The target was a rosid protein containing the N-terminal domain of an F1/V1/A1 ATPase alpha/beta subunit: MKINPTTFVPGVSTLEIENLGRISQIISPVLDVAFPPGKMPNIYNALVVKGRDTVGQQIKVTCEVQQLLGNNRVRAVAMSATDSLMRGMEVIDTGAALSVPVGGATLG

The starting binder was an antibody Fv: VH: EVQLVQSGAEVKKPGSSVKVSCKASGYNFTKYDLHWVRQAPGQGLEWIGEIDPQIGLTKYNQKFKDRATLTVDKSTSTAYMELSSLRSEDTAVYYCARSKGHDDDDDEIVWGQGTLVTVSS VL: DIQMTQSPSSVSASVGDRVTITCKASQSIGLGFAWYQQKPGKSPKLLIYKASPLQSGVPSRFSDSGSGTDFTLTISSLQPEDFATYFCQQLASDPWTFGGGTKVEIK

Backbone model:
């Protein structure tokens, strides 16, 4: 899955963390996510929710933007379980649509 | 088996830069964050930062944010840590480490063997 | 950032002695805690990861207790190979933070 369609070059790019979205509401499997003004994702953009549980394990859940809500918020649907997600968790807009192999084996 | 293999020791002059590599094998490289930690001789461990190899997101210890650059090359499953404007205080062993994951067979923290960087005039 | 306070900074001990090392976190970290052993010239070796009770390859003389903020590593009967430096780490949040280390030396 590509993060940035405009020329992500492995080994050279980093992203500034302060431009991230934050989960504002969870109604499983749906998330509402707040983004800074001017940083709003497009409908169908893939989002990645990142966090850590209390034992240091990574939480990483991919979501797809379904709706723009106004007031700097979007509504997205999670592609995997949301049980570990909480309000305030960081959300990264990948800038691209979710890419899923067609005609091939399901990724595990 | 999960392994992190780092580049060899380096000797640098003050004011120069060093780039340490960390090649990962035995797991899905993009699934886990990679961390960089250093240890000066006779001292404790100090976190430099982390990178998410999937999306390129970095976080840095404030002490290093103006001098450290973390990158990855997904095609070779290799992470890099570059430290610029070196000083003698930067003499240390630099480690890469893979974070612990959720719901995975390889849910241990894994450390590289370390890379000694010596900064001397 | 979560501060990890480790004590003592060093201990001189003989083979067969019981050694106790403590770490205190500045706020609760639950079970997001680990102990490492490090010998000179080597990377840290994981001894105990608090959240995983099935640590293999670690001698039974190593044990830990505590949760939340106060953690203790105990070596019940010190062996020659145990003379090393021991570190605690919290991994419940970023940045990772480490205790200052405890050097266990032969008396």
């Amino acid at each position: 899955m590509k993060i940035n369609p405009t020329t992500f070059v492995p080994g050279v790019s980093t992203l500034e963390i302060e431009n991230l979205g934050r989960i504002s509401q969870i109604i499983s499997p749906v998330l509402d996510v707040a983004f800074p003004p001017g940083k709003m994702p497009n409908i169908y953009n893939a989002l990645v929710v990142k966090g850590r549980d209390t034992v240091g394990q990574q939480i990483k859940v991919t979501c797809e933007v379904q709706q723009l809500l106004g007031n700097n918020r979007v509504r997205a649907v999670a592609m995997s379980a949301t049980d570990s997600l909480m309000r305030g968790m960081e959300v990264i807009d990948t800038g691209a649509a979710l890419s899923v192999p067609v005609g091939g084996a399901t990724l595990g | 088996e999960v392994q992190l293999v780092q580049s060899g020791a380096e000797v640098k002059k003050p004011g120069s830069s060093v780039k340490v590599s960390c090649k990962a094998s035995g797991y899905n490289f993009t699934k886990y964050d990679l961390h960089w930690v250093r240890q000066a001789p006779g001292q404790g461990l100090e976190w430099i930062g982390e990178i998410d190899p999937q999306i390129g997101l970095t976080k840095y210890n404030q002490k290093f944010k103006d001098r450290a650059t973390l990158t990855v090359d997904k095609s070779t499953s290799t992470a890099y840590m570059e430290l610029s404007s070196l000083r003698s205080e930067d003499t240390a062993v630099y480690y890469c480490a893979r974070s612990k994951g959720h719901d995975d067979d390889d849910d241990e923290i894994v450390w590289g063997q370390g890379t000694l960087v010596t900064v001397s005039s | 950032d979560i501060q990890m306070t480790q004590s003592p900074s060093s201990v001189s001990a003989s083979v067969g002695d019981r050694v106790t090392i403590t770490c205190k976190a500045s706020q609760s970290i639950g079970l997001g805690f680990a102990w490492y052993q490090q010998k000179p010239g080597k990377s840290p070796k994981l001894l105990i990861y608090k959240a995983s009770p099935l640590q293999s390859g670690v001698p039974s003389r190593f044990s830990d207790s505590g949760s939340g903020t106060d953690f203790t590593l105990t070596i019940s009967s010190l062996q020659p190979e145990d003379f090393a430096t021991y570190f605690c780490q919290q991994l419940a949040s970023d940045p990772w933070t480490f205790g200052g280390g405890t050097k266990v030396e032969i008396k």

Every structure and every change in binding described here was predicted by computation, and none was measured. Numbering is sequential along each chain. Binder residues carry a VH or VL label, and unlabelled residues are the target's.

The site offered three kinds of surface. Its strands carried the basic Lys50, Arg52 and Lys60, which met VH Asp33, VH Glu50, VH Asp52 and VL Asp94, while the acidic Glu90 paired with VH Lys59. A hydrophobic patch around Ile17 and Ile92 received VH Ile55 and VH Leu57. Along the stretch from Asp53 to Gln58, CDR-H3 made hydrogen bonds and VL gathered around Val55. Each step modified the best design so far, the incumbent.

Step 1 paired VH G56L with VH T58Y, and my read of the prediction was probably no real difference. In CDR-H2, VH Leu56 gave up the glycine's faint contacts, and VH Tyr58 lay against Phe8 where the threonine had met Thr14. The pose shifted, apparently trading contacts of similar worth, and the starting design stayed.

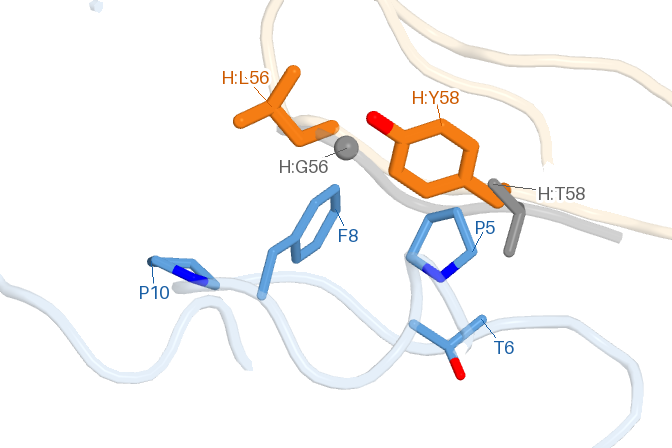
VH T58Y and VH G56L near target Pro5, Thr6, Phe8 and Pro10, with the old binder laid onto the new pose, old side chains gray, new ones orange and target residues blue. Dashes in these pictures mark polar contacts in a single prediction; the discussion ignores those that don't recur across predictions.

The bottom line on step 2, VH K100L with VL D94S, was predicted binding essentially unaffected. CDR-H3 lost a backbone hydrogen bond with Gln58, and CDR-L3 lost its salt bridge to Arg52. Either both were dispensable, or one substitution offset the other.

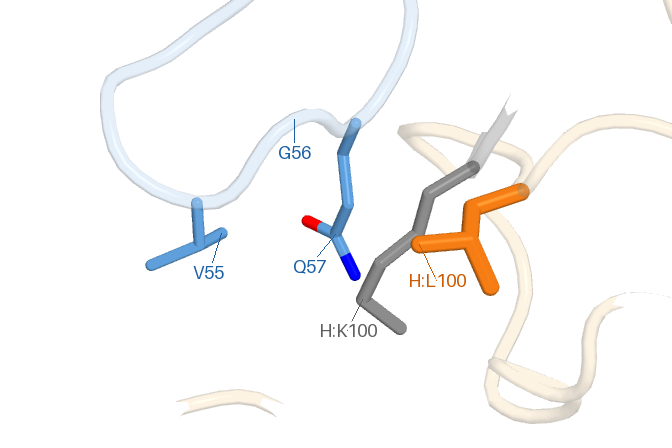
VH K100L beside target Val55, Gly56 and Gln57.

Carrying VH D52N and VL L31Y in step 3, the binder was predicted to be severely impaired relative to the incumbent. It could not be placed reliably on the target. VH Asp52 had bridged Lys50 and Lys60, so removing its charge was a plausible cause, but a tyrosine crowding Val55 was also possible.

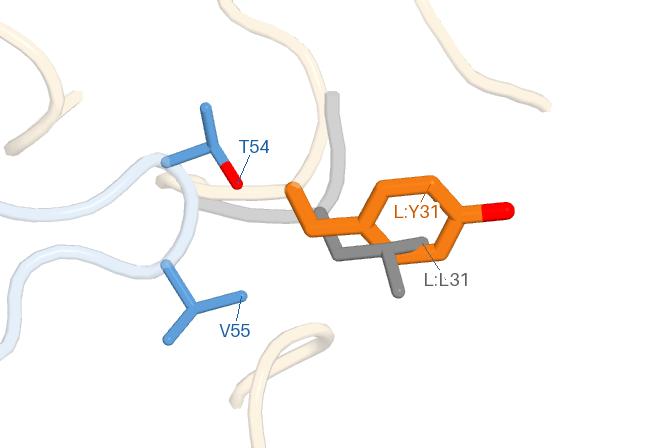
VL L31Y, laid onto the earlier pose, with target Thr54 and Val55.

Step 4 modelled VH D33G with VL L31T, which appeared to impair binding greatly. Again, no trustworthy pose emerged. Glycine removed the CDR-H1 carboxylate facing Lys50, and threonine offered Val55 less hydrophobic surface than leucine had. Either could have been responsible.

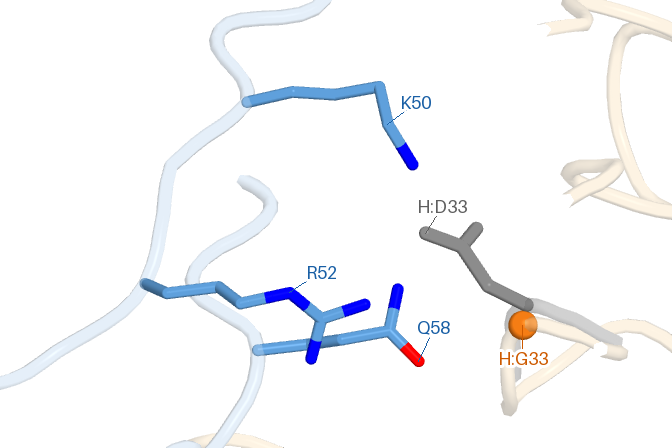
VH D33G, laid onto the earlier pose, with target Lys50, Arg52 and Gln58.

In simulations of step 5, the VL A92N variant bound about as favorably as the incumbent. In a shifted pose, this CDR-L3 asparagine brushed Thr54 and Val55 as well as Arg52 and Gly56, but it engaged none of them firmly.

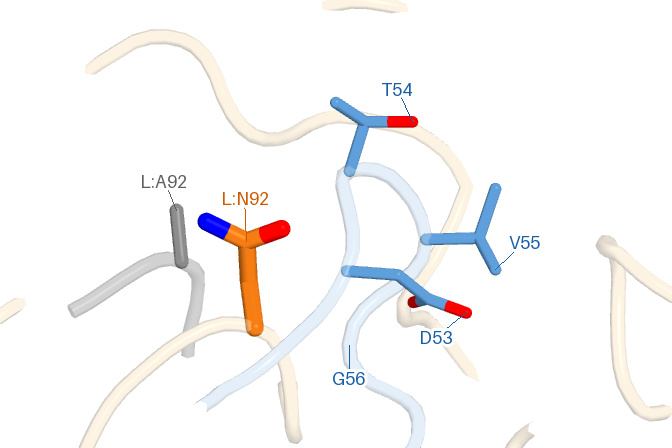
VL A92N beside target Asp53, Thr54, Val55 and Gly56.

Step 6, VH K31G with VL I29L, was likely a wash in predicted binding. VH Lys31 had only grazed Gln58 and Lys60, and neither side chain at VL 29 kept contact with the target. Both positions seemed peripheral, although the pose moved and two VL contacts with Val55 disappeared.

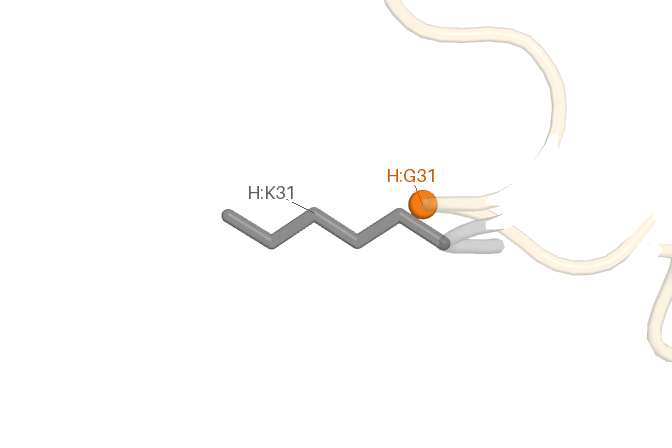
VH K31G, with the old binder laid onto the new pose and no target residue close enough to draw.

For step 7, VH Y32F with VL Y49V, I read the computed affinity as probably unchanged. VH Phe32 skimmed Gln58 just as the tyrosine had. The framework valine in VL lost the tyrosine's hydrogen bond to the Val55 backbone, suggesting that this bond was not essential.

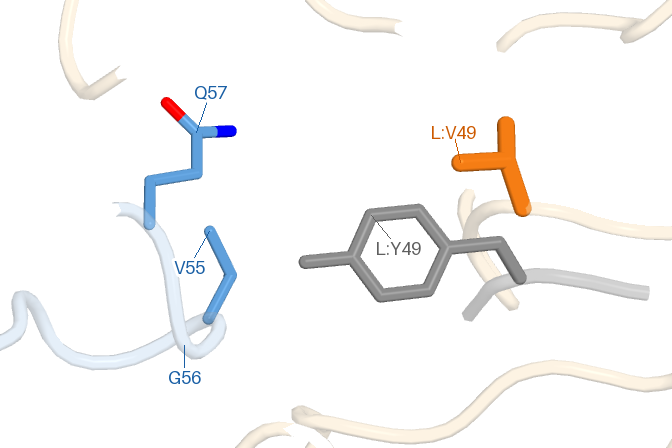
VL Y49V near target Val55, Gly56 and Gln57.

Step 8 combined VH D33E and VH G56A, and the upshot was no clear change in predicted binding. The longer acid kept the Lys50 salt bridge but let go of Gln58, while VH Ala56 gained a backbone hydrogen bond with Leu15. Set beside step 4, this hinted that charge mattered more than length at VH 33.

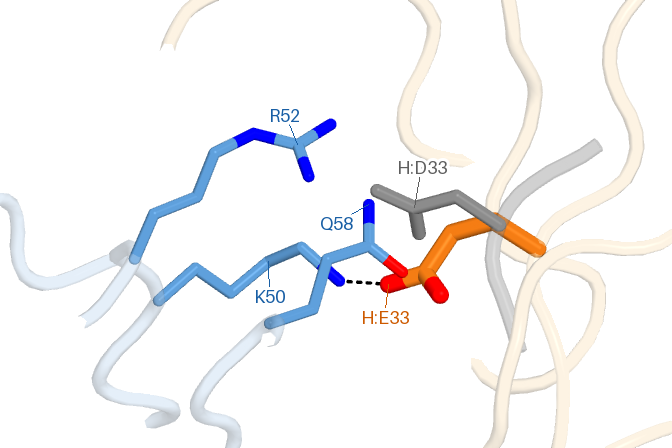
VH D33E with target Lys50, Arg52 and Gln58.

With VH H102S and VL A92N in step 9, the binder was about level with the incumbent in modelled binding. The histidine's hydrogen bond to Asp53 gave way to one from serine to the Gln58 backbone, plausibly an even exchange, and VL Asn92 again made only glancing contacts. The starting design was still the incumbent.

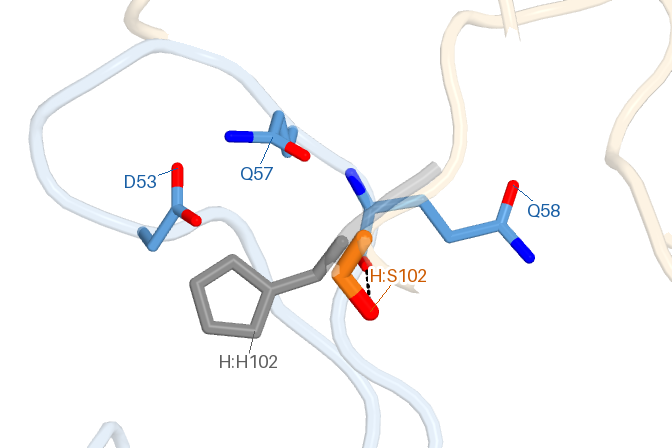
VH H102S with target Asp53, Gln57 and Gln58.

What was modelled in step 10 was VH L57F with VL P95R, and it appeared to enhance binding greatly. VH Leu57 had rested on Ile17, Lys50 and Ile92, whereas the phenylalanine covered Leu15, Leu20 and Ile92, a wholly hydrophobic set well suited to a broad ring. As the pose shifted, the CDR-H3 backbone gained hydrogen bonds with Arg52 and Gln58. VL 95 had no lasting target contact before or after, so the ring was the likelier cause, though it was never tested alone. Both substitutions were carried forward.

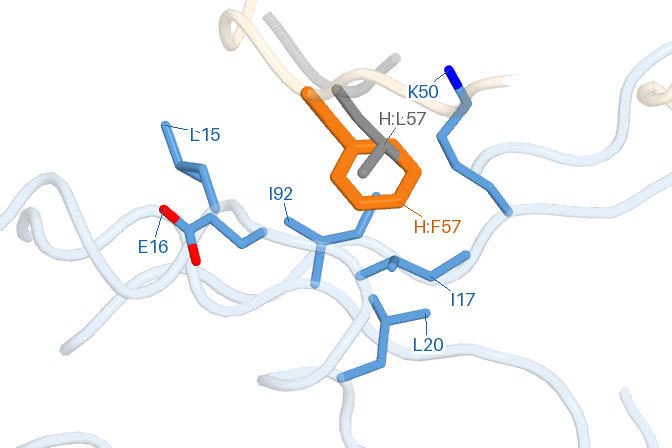
VH L57F among target Leu15, Glu16, Ile17, Leu20, Lys50 and Ile92.

In the simulated complex of step 11, VL A51G bound about as well as the new incumbent. Removing this CDR-L2 methyl group ended its contact with Val55 at no apparent cost. The substitution was not kept.

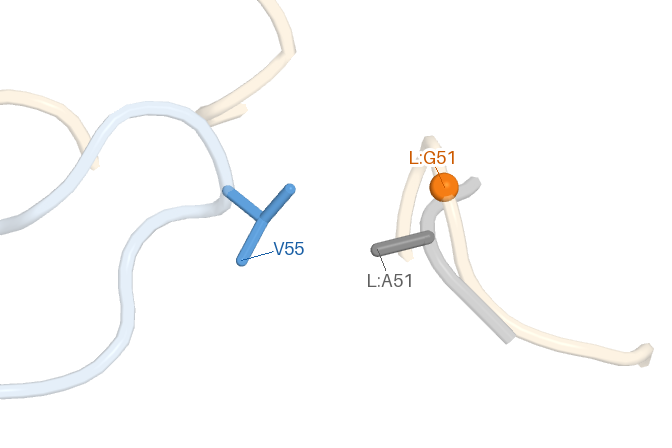
VL A51G beside target Val55.

Step 12, VH K59H with VL A51V, was likely a major setback for predicted binding. There was no dependable pose to inspect. Histidine, shorter and mostly neutral, would struggle to replace the lysine's salt bridge to Glu90, and a branched valine might have crowded Val55.

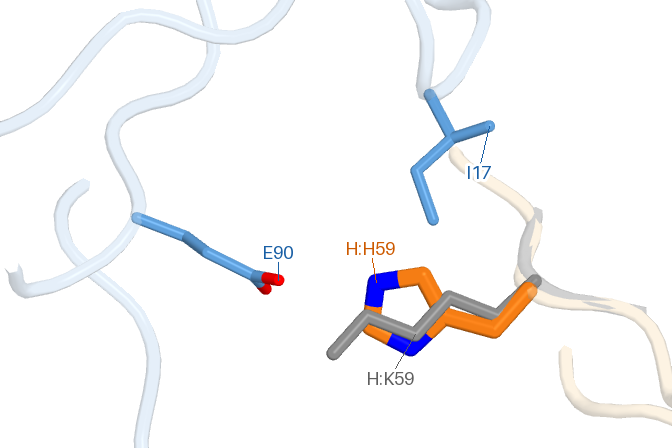
VH K59H, laid onto the earlier pose, with target Ile17 and Glu90.

My read on step 13, VH G101L with VL A92D, was probably a loss in computed affinity. VH Leu101 leaned on Gln58 in place of the glycine's backbone hydrogen bond, and neighboring VH Lys100 lost its backbone bond to Arg52. VL Asp92 only brushed Thr54. The leucine may have disturbed the fit of CDR-H3 more than regained CDR-H1 contacts could repay, but the aspartate could not be cleared.

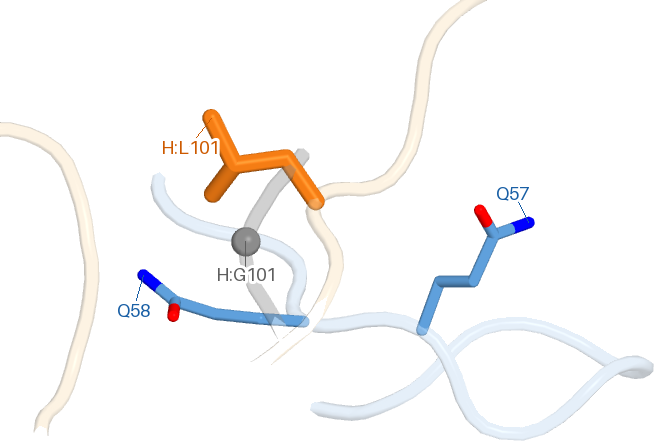
VH G101L beside target Gln57 and Gln58.

The bottom line on step 14, VH F57S with VL D94W, was much poorer predicted binding. The pose was too uncertain to interpret, but a small polar serine could hardly cover Leu15, Leu20 and Ile92. Losing the VL Asp94 salt bridge had been tolerated in step 2, so suspicion fell on the missing ring or on the tryptophan's bulk.

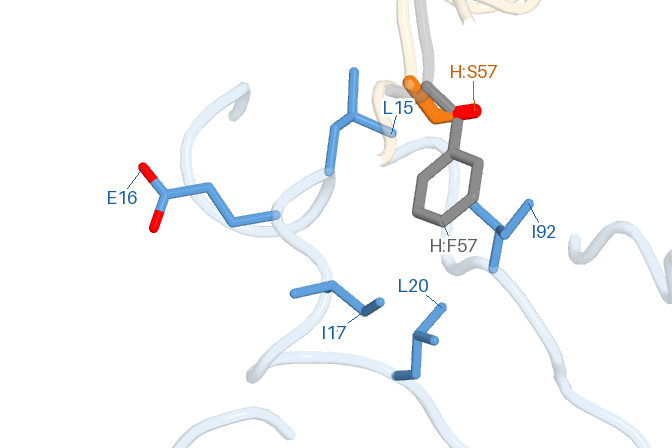
VH F57S, laid onto the earlier pose, with target Leu15, Glu16, Ile17, Leu20 and Ile92.

Carrying VL G32A and VL A51G in step 15, the binder improved on the incumbent in predicted binding. VL Gly32 in CDR-L1 had barely reached the target, but the alanine nestled against Val55 and formed a backbone hydrogen bond with Thr54. VH Asp107 also gained a hydrogen bond to Gln57. VL Gly51 again lost touch with Val55, and since that substitution alone had been neutral, the gain pointed to VL Ala32. Both were kept.

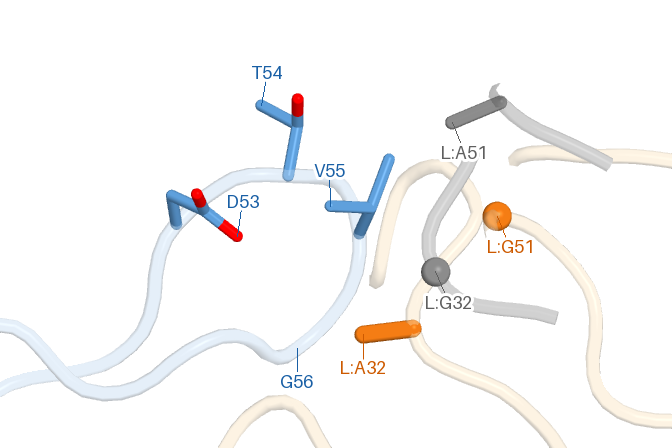
VL G32A and VL A51G with target Asp53, Thr54, Val55 and Gly56.

Step 16 modelled VH K100L alone, and it appeared to enhance binding. The leucine kept the lysine's backbone bond to Arg52 and its contact with Gly56, but left Gln57, as did VH Asp107. In the shifted pose, Arg52 gained a salt bridge from VH Asp33 and a hydrogen bond from VH Ser99. Removing a positive charge near this basic surface may have helped. In step 2, the different background or the accompanying VL D94S may have hidden that benefit. This time the substitution was kept.

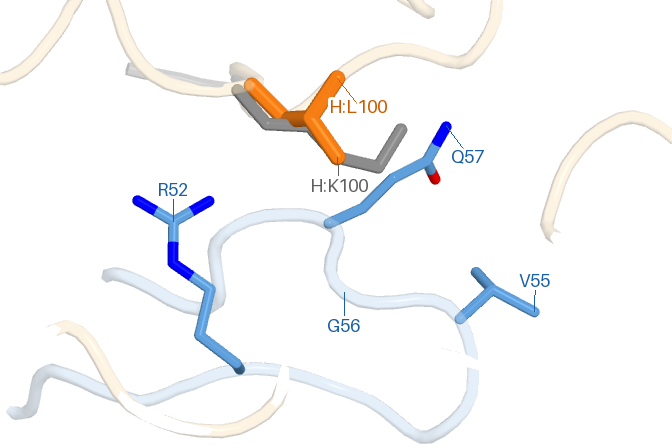
VH K100L with target Arg52, Val55, Gly56 and Gln57.

The best design overall carried VH L57F, VH K100L, VL G32A, VL A51G and VL P95R, and was predicted to bind far better than the start: VH: EVQLVQSGAEVKKPGSSVKVSCKASGYNFTKYDLHWVRQAPGQGLEWIGEIDPQIGFTKYNQKFKDRATLTVDKSTSTAYMELSSLRSEDTAVYYCARSLGHDDDDDEIVWGQGTLVTVSS VL: DIQMTQSPSSVSASVGDRVTITCKASQSIGLAFAWYQQKPGKSPKLLIYKGSPLQSGVPSRFSDSGSGTDFTLTISSLQPEDFATYFCQQLASDRWTFGGGTKVEIK

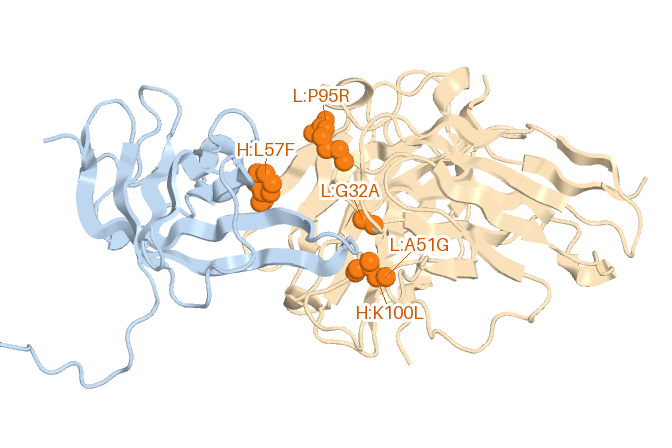
The whole final complex, with the target pale blue, the binder pale orange and the side chains that differ from the start as orange spheres.

So what did this target want? On the patch formed by Leu15, Ile17, Leu20 and Ile92, the predictions favored a large hydrophobic side chain, phenylalanine at VH 57, alongside VH Ile55. Across the strands they favored complementary charge, with acids at VH 33 and VH 52 facing Lys50, Arg52 and Lys60, and lysine at VH 59 facing Glu90. From Arg52 to Gln58 they favored close backbone hydrogen bonding, with leucine at VH 100, glycine at VH 101, and alanine at VL 32 joining VL Leu31 against Val55.

The warnings were less certain, because each came from paired substitutions. The predictions went against designs that neutralized those charged VH positions, put a small polar residue at VH 57, replaced VL Leu31, placed an acid at VL 92, or added bulk at VH 101, VL 51 or VL 94.